Redesigning a minibinder against methylated-DNA--protein-cysteine methyltransferase

The target was methylated-DNA--protein-cysteine methyltransferase from Methanothermobacter thermautotrophicus.

Target sequence: MKQFECMYTLINIHEAETFKCMYTLMHPLIDIGVVWGDDGVTAIILLEGVKKYSNDSSPPMAIKKLLDSIRMFLDGCEVDFDLSVLDFGGCTEYQRRVLDVVSSIPRGSTLTYSEVAARAGGSPRSAAGALSRNPFPLVIPCHRVIRSDGNAGGYQGGVKLKKRLLEMEGVSLEGQ

Starting binder sequence: SYYLLRQLKEFLEIFKKVQARLDAGDPNVTENLVTAIALQFIALVRQTFGAEQGNRRTAKLYNAIEEGASPKEIVQKGIDTAEDAVAELERELQ

This is the structural model for those sequences.
Amino acid sequence: MKQFECMYTLINIHEAETFKCMYTLMHPLIDIGVVWGDDGVTAIILLEGVKKYSNDSSPPMAIKKLLDSIRMFLDGCEVDFDLSVLDFGGCTEYQRRVLDVVSSIPRGSTLTYSEVAARAGGSPRSAAGALSRNPFPLVIPCHRVIRSDGNAGGYQGGVKLKKRLLEMEGVSLEGQ
Amino acid sequence: SYYLLRQLKEFLEIFKKVQARLDAGDPNVTENLVTAIALQFIALVRQTFGAEQGNRRTAKLYNAIEEGASPKEIVQKGIDTAEDAVAELERELQ
Repeated sequence: MKQFECMYTLINIHEAETFKCMYTLMHPLIDIGVVWGDDGVTAIILLEGVKKYSNDSSPPMAIKKLLDSIRMFLDGCEVDFDLSVLDFGGCTEYQRRVLDVVSSIPRGSTLTYSEVAARAGGSPRSAAGALSRNPFPLVIPCHRVIRSDGNAGGYQGGVKLKKRLLEMEGVSLEGQ
Repeated sequence: SYYLLRQLKEFLEIFKKVQARLDAGDPNVTENLVTAIALQFIALVRQTFGAEQGNRRTAKLYNAIEEGASPKEIVQKGIDTAEDAVAELERELQ
């Protein structure tokens, strides 16, 4: 069975550091991909309508634990994600500050974009931009950041998914 | 950032190498491998330009994957998307 060896055969050593391992999790709410390299998880991908990608290897233990946590989260359970597996190397210093603020928002709570900006610096617009680029949706819960008028605002997985996640967490949105 | 620009350029080179192997009939370039490369590249474009612009830039590539396009078509759309993304990020970093 060819797992990661097939990728190394196609890609020389230099490109192997960019193209990473991936595993997909199918779930009725949303399918997701988890991407990781030597220094940890580099991306979580929200998938919708994509033709099935076949996982052809078992992930390492740390990735398996993260996948199990994501499944429990999508099932509606309260989950404390292990953020130590995340590789923030692709994030700017400002984006990291925004993600740190957002990672502290507990299930069932929200912050507005203005409140995130007050804590991380920048403006509501720059905070929204940083969150739009969040490499780790669900795990870093950018769905918990909403507009000051109570509307959900945008989301990487679409507004419908954002509202569903908030509803699952017990958050009622005014002005839906 | 220059980090993300390097990553985009590396994906462009990966797509070109995969294209050459597909043209040579390499049986190790499977539909599954091509899909994995393209999905990771899409994630990088979203991280680089944000969800709205990232989704617009990758729409043709993403739709090709969703519709079950051939590996050769997916790789060509990947090359085109990466070339455009690299050019745009270079302009933004000037």

All structures and binding changes described here were predicted by a computational model, and none was measured.

The first mutant put lysine in place of Gln47, in the binder's second helix, and gave a large predicted loss against the starting design, which served as the reference. Both side chains rested against the target's Pro135, so the contacts did not explain the drop. One possibility is that this spot suits a neutral amide better than a longer, charged side chain.

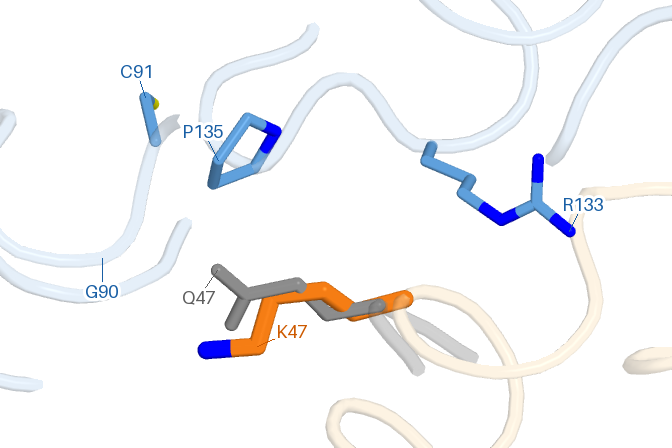
Lysine in place of binder Gln47, with the old side chain gray, the new one orange, and target residues including Arg133 and Pro135 blue. Throughout, dashed lines are the polar contacts of just the one model drawn; the text counts only contacts that most of the models share.

Tyrosine in place of Thr35, also in the second helix, left predicted binding about the same. Threonine had touched the target's Tyr53, whereas the new ring lay against neighboring Lys52. This looked like an even trade, and threonine stayed.

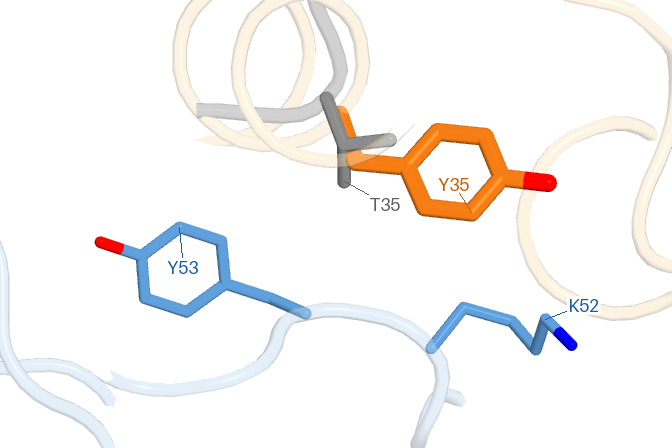
Tyrosine in place of binder Thr35, beside target Lys52 and Tyr53.

With tryptophan in place of Arg46, the prediction again hardly moved. Old and new side chains alike only grazed the target's Ile45, Leu46, Ser132 and Arg133 from the second helix. A large aromatic ring probably adds little without a surface to settle against, and it was not kept.

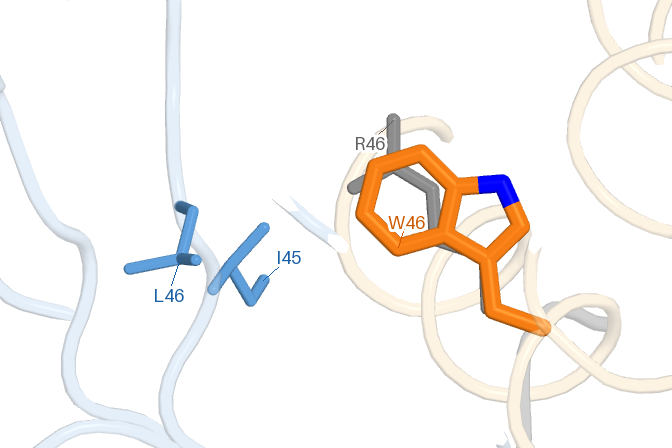
Tryptophan in place of binder Arg46, near target Ile45 and Leu46.

The next mutant combined tryptophan in place of Gln47 with tyrosine in place of Gly68, and the result was a predicted loss. Tryptophan still met the target's Pro135 and also reached Gly90 and Arg133, while the tyrosine, in a binder loop, leaned on target Lys51. However, binder Glu10 and Phe11 let go of target Thr18. The added bulk may have shifted how the binder sat, though neither substitution could be blamed alone.

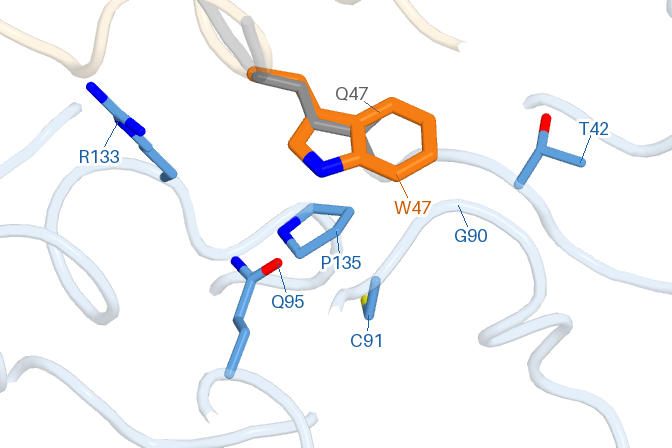
Tryptophan in place of binder Gln47, with target residues including Gly90, Arg133 and Pro135.

Lysine in place of Gln7, in the first helix, produced a predicted gain. Glutamine had rested on the target's Thr18, while lysine sat close to the target's Lys20. Two positive charges would ordinarily repel, so the contacts offered no clear reason for the improvement. This mutant became the reference.

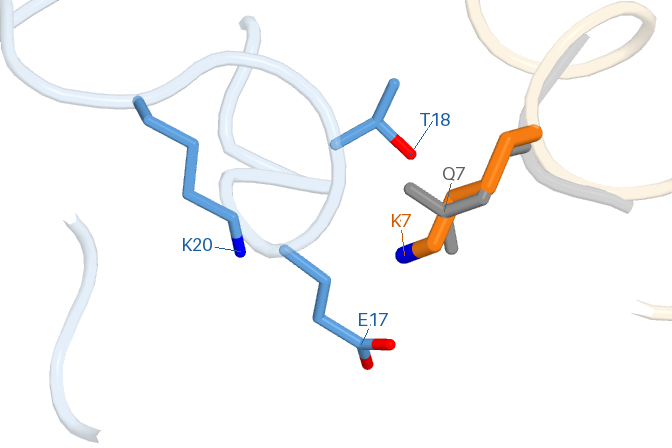
Lysine in place of binder Gln7, near target Glu17, Thr18 and Lys20.

On that background, isoleucine in place of Arg46 made no appreciable difference to predicted binding. In the new reference, arginine donated a hydrogen bond to the backbone of target Leu46. Isoleucine's hydrocarbon side chain could not do that and touched target Gln156 instead, perhaps an exchange of similar value. The reference was unchanged.

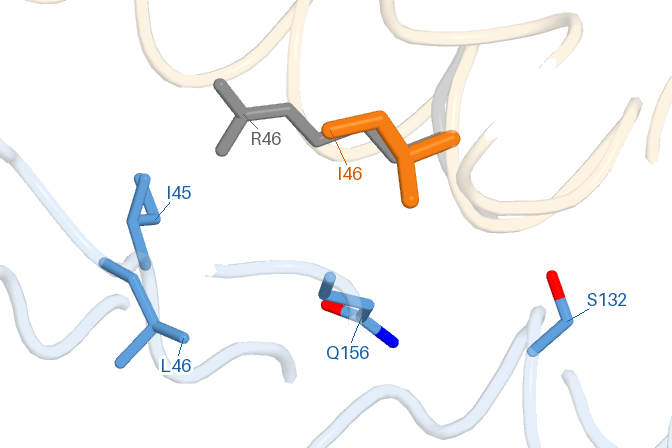
Isoleucine in place of binder Arg46, with target Ile45, Leu46, Ser132 and Gln156.

Two substitutions in the third helix, serine in place of Ala51 and serine in place of Glu66, together brought a predicted loss. Ser51 preserved the backbone-to-backbone hydrogen bond with target Ser132 and the contact with target Gln156, but a further bond from its backbone to Ser132 disappeared. Ser66 bonded to the backbone of target Gly49, where glutamate had simply packed. Serine favors helices less than either original residue, which may have contributed, but the two effects were not separated.

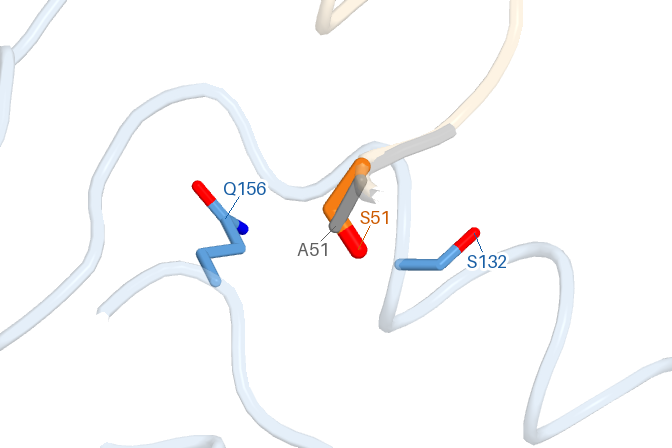
Serine in place of binder Ala51, beside target Ser132 and Gln156.

Tyrosine in place of Asn32, in the second helix, led to a large predicted loss. Asparagine had sat against the target's Tyr53. The tyrosine hydrogen-bonded to target Tyr8, Tyr53 and the backbone of Met22, and spread along the target loop from Tyr53 to Asp56. Meanwhile, binder Glu10 and Phe11 lost touch with target Thr18. The ring may have been too large to fit without disturbing the rest of the interface, however attractive its own contacts looked.

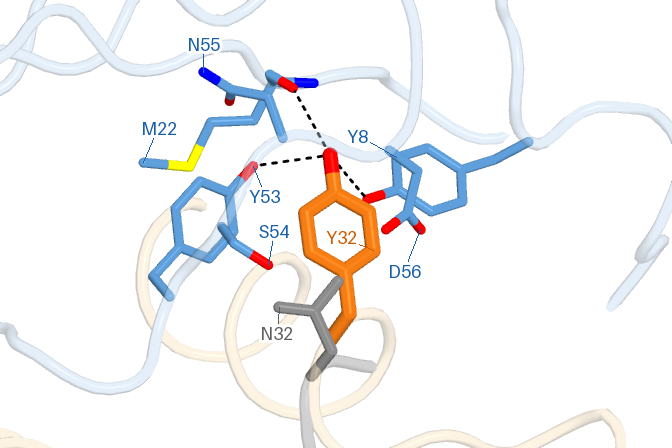
Tyrosine in place of binder Asn32, with target Tyr8, Met22 and the loop from Tyr53 to Asp56.

Pairing histidine in place of Leu4 with isoleucine in place of Arg46 yielded a slight predicted gain. In the first helix, histidine only brushed the target's Gly90, as leucine had. Isoleucine again exchanged the bond to target Leu46 for contact with Gln156. Since isoleucine alone had been neutral, the benefit plausibly came from histidine or from the combination, although the contacts did not show how. Both substitutions joined Lys7 in the reference.

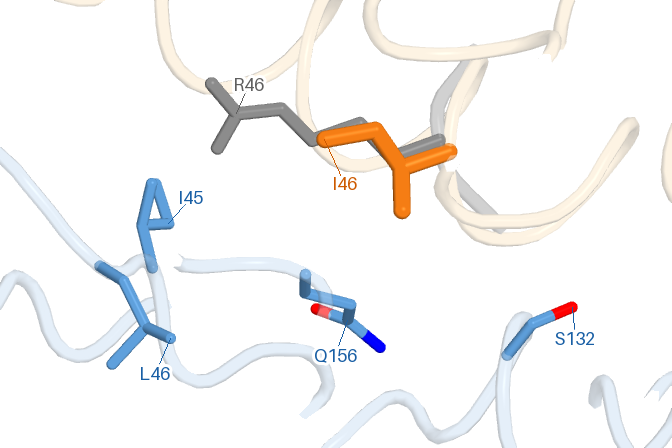
Isoleucine in place of binder Arg46, among target Ile45, Leu46, Ser132 and Gln156.

Glutamate in place of Asn28, together with leucine in place of Ile37, was predicted to bind about as well as this reference. Position 28, in a binder loop, had no lasting contact with the target in either form. In the second helix, leucine gave up the contact that isoleucine had made with target Ile11, suggesting that it was dispensable. Neither change was adopted.

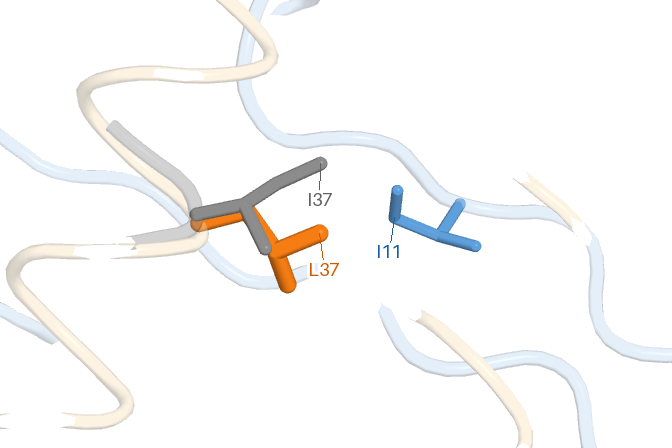
Leucine in place of binder Ile37, shown with target Ile11.

Another mutant carried glutamate in place of Asn28 and isoleucine in place of Thr35, with neither a predicted gain nor a loss. Glutamate just reached the target's Leu10. Isoleucine, branched like threonine but nonpolar, held on to target Tyr53 and added Lys52. Binder position 35 appeared tolerant of quite different side chains, and the reference stood.

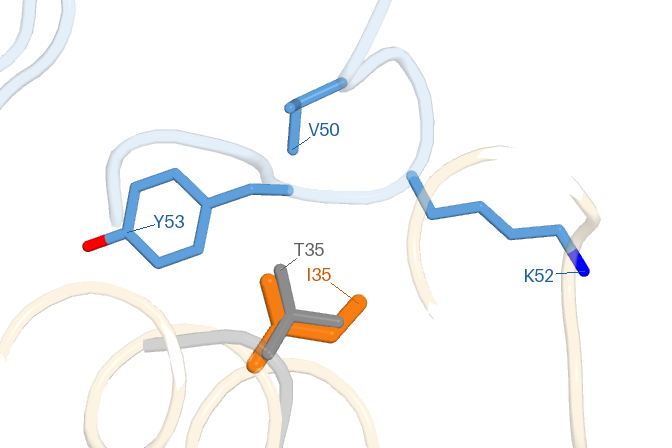
Isoleucine in place of binder Thr35, near target Val50, Lys52 and Tyr53.

Threonine in place of Glu10, in the first helix, was also neutral in the prediction. Glutamate had no persistent partner in the reference, while threonine nestled against target Thr18. Elsewhere, binder Arg6 formed a salt bridge with target Glu17, and binder Asn32 lost a hydrogen bond to target Asp56. These changes may have offset one another, and glutamate remained.

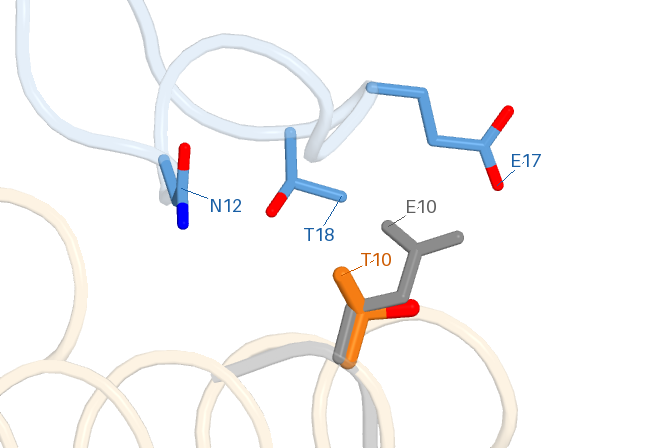
Threonine in place of binder Glu10, with target Asn12, Glu17 and Thr18.

One turn along the helix, histidine in place of Ile14 left predicted binding essentially level. Isoleucine had touched target Ile11, whereas histidine hydrogen-bonded to target Glu17 and lay against Phe19. Binder Arg21 gained polar contacts too, but binder Asn32, Thr48 and Asn55 lost hydrogen bonds to the target. Improvement in one region seemed to be paid for in others, so isoleucine was retained.

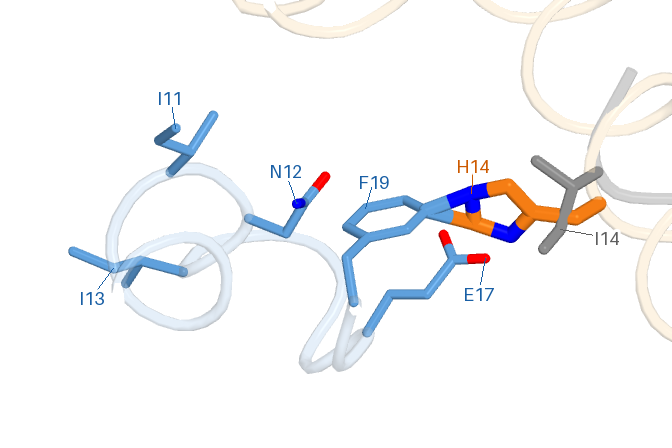
Histidine in place of binder Ile14, with target residues including Ile11, Glu17 and Phe19.

Putting arginine back in place of Ile46 caused no real predicted change. The hydrogen bond to the backbone of target Leu46 returned, replacing the contact with target Gln156. Because binder His4 was still present, this suggested that the earlier slight gain did not depend much on isoleucine, which nevertheless stayed in the reference.

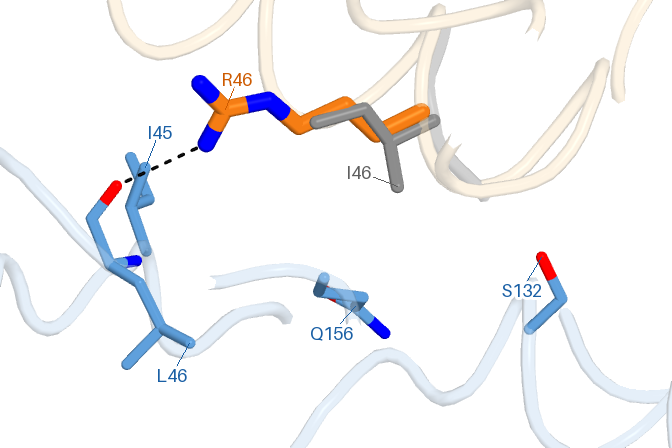
Arginine in place of binder Ile46, near target Ile45, Leu46, Ser132 and Gln156.

Glutamate in place of Asn28, now with glutamine in place of Asn55, gave a slight predicted gain. Glutamate made only glancing contact with target Leu10. In the third helix, glutamine bonded to the backbone of target Gln156 just as asparagine had. Its extra methylene may have eased the geometry of that bond, but neither substitution was tested alone. Both were carried forward.

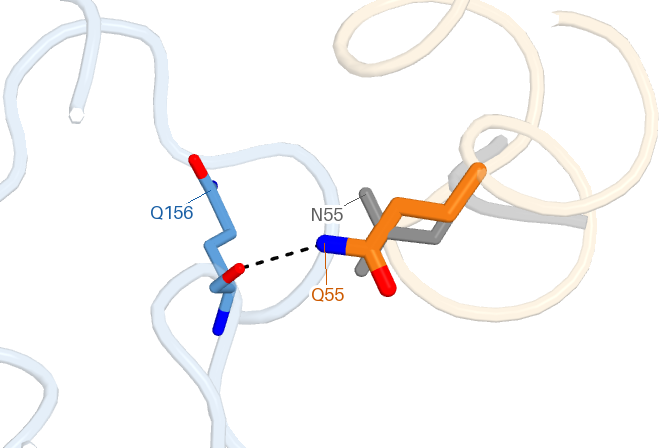
Glutamine in place of binder Asn55, beside target Gln156.

That mutant was the best design overall, with a confidently modelled interface and a large predicted gain over the start. Its new residues were His4, Lys7, Glu28, Ile46 and Gln55.

Final binder sequence: SYYHLRKLKEFLEIFKKVQARLDAGDPEVTENLVTAIALQFIALVIQTFGAEQGQRRTAKLYNAIEEGASPKEIVQKGIDTAEDAVAELERELQ

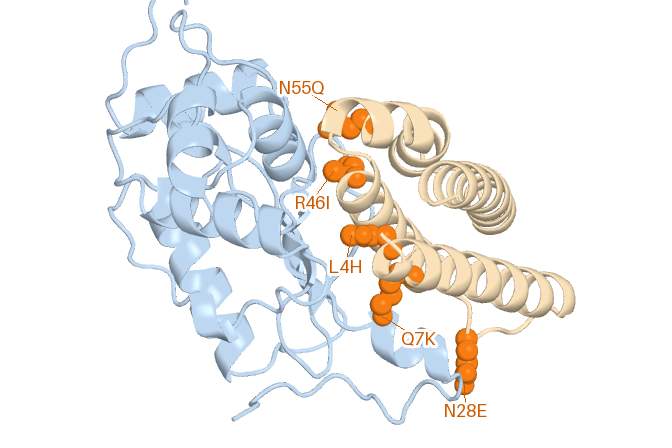
The final complex, with the target pale blue, the binder pale orange, and side chains that differ from the start as orange spheres.

For this target, the predictions favored a binder whose second helix carried much of the interface through small and medium side chains. Binder Asn32, Thr35 and Ala36 gathered around target Tyr53. Binder Leu39 covered target Met22, Leu47 and Val50, and binder Ala43 met target Ile45. The target's Phe19 was enclosed by the binder's nonpolar Phe11, Ile14 and Ile37, along with Gln40. Binder Tyr3 and Tyr62 added aromatic contacts with target loops at Gly90 and Val50. Many of these positions were never varied, so their roles rested on the modelled structure alone.

Around that packing, the predictions favored neutral amides. Binder Asn32 hydrogen-bonded to target Asp56 and the backbone of Ser54, while binder Gln47 and Gln55 reached the backbones of target Thr42 and Gln156. Alanine at binder position 51 sat backbone to backbone with target Ser132. Lysine at binder position 7 was the only single substitution to bring a predicted gain, for reasons that remained unclear, and positions 10, 14, 35 and 46 tolerated the alternatives tried.

The predictions disfavored tyrosine at binder position 32, lysine at 47, tryptophan at 47 paired with tyrosine at 68, and serines at both 51 and 66. Added aromatic bulk often made more contacts without a predicted gain, and the favored designs kept asparagine at 32 and glutamine at 47.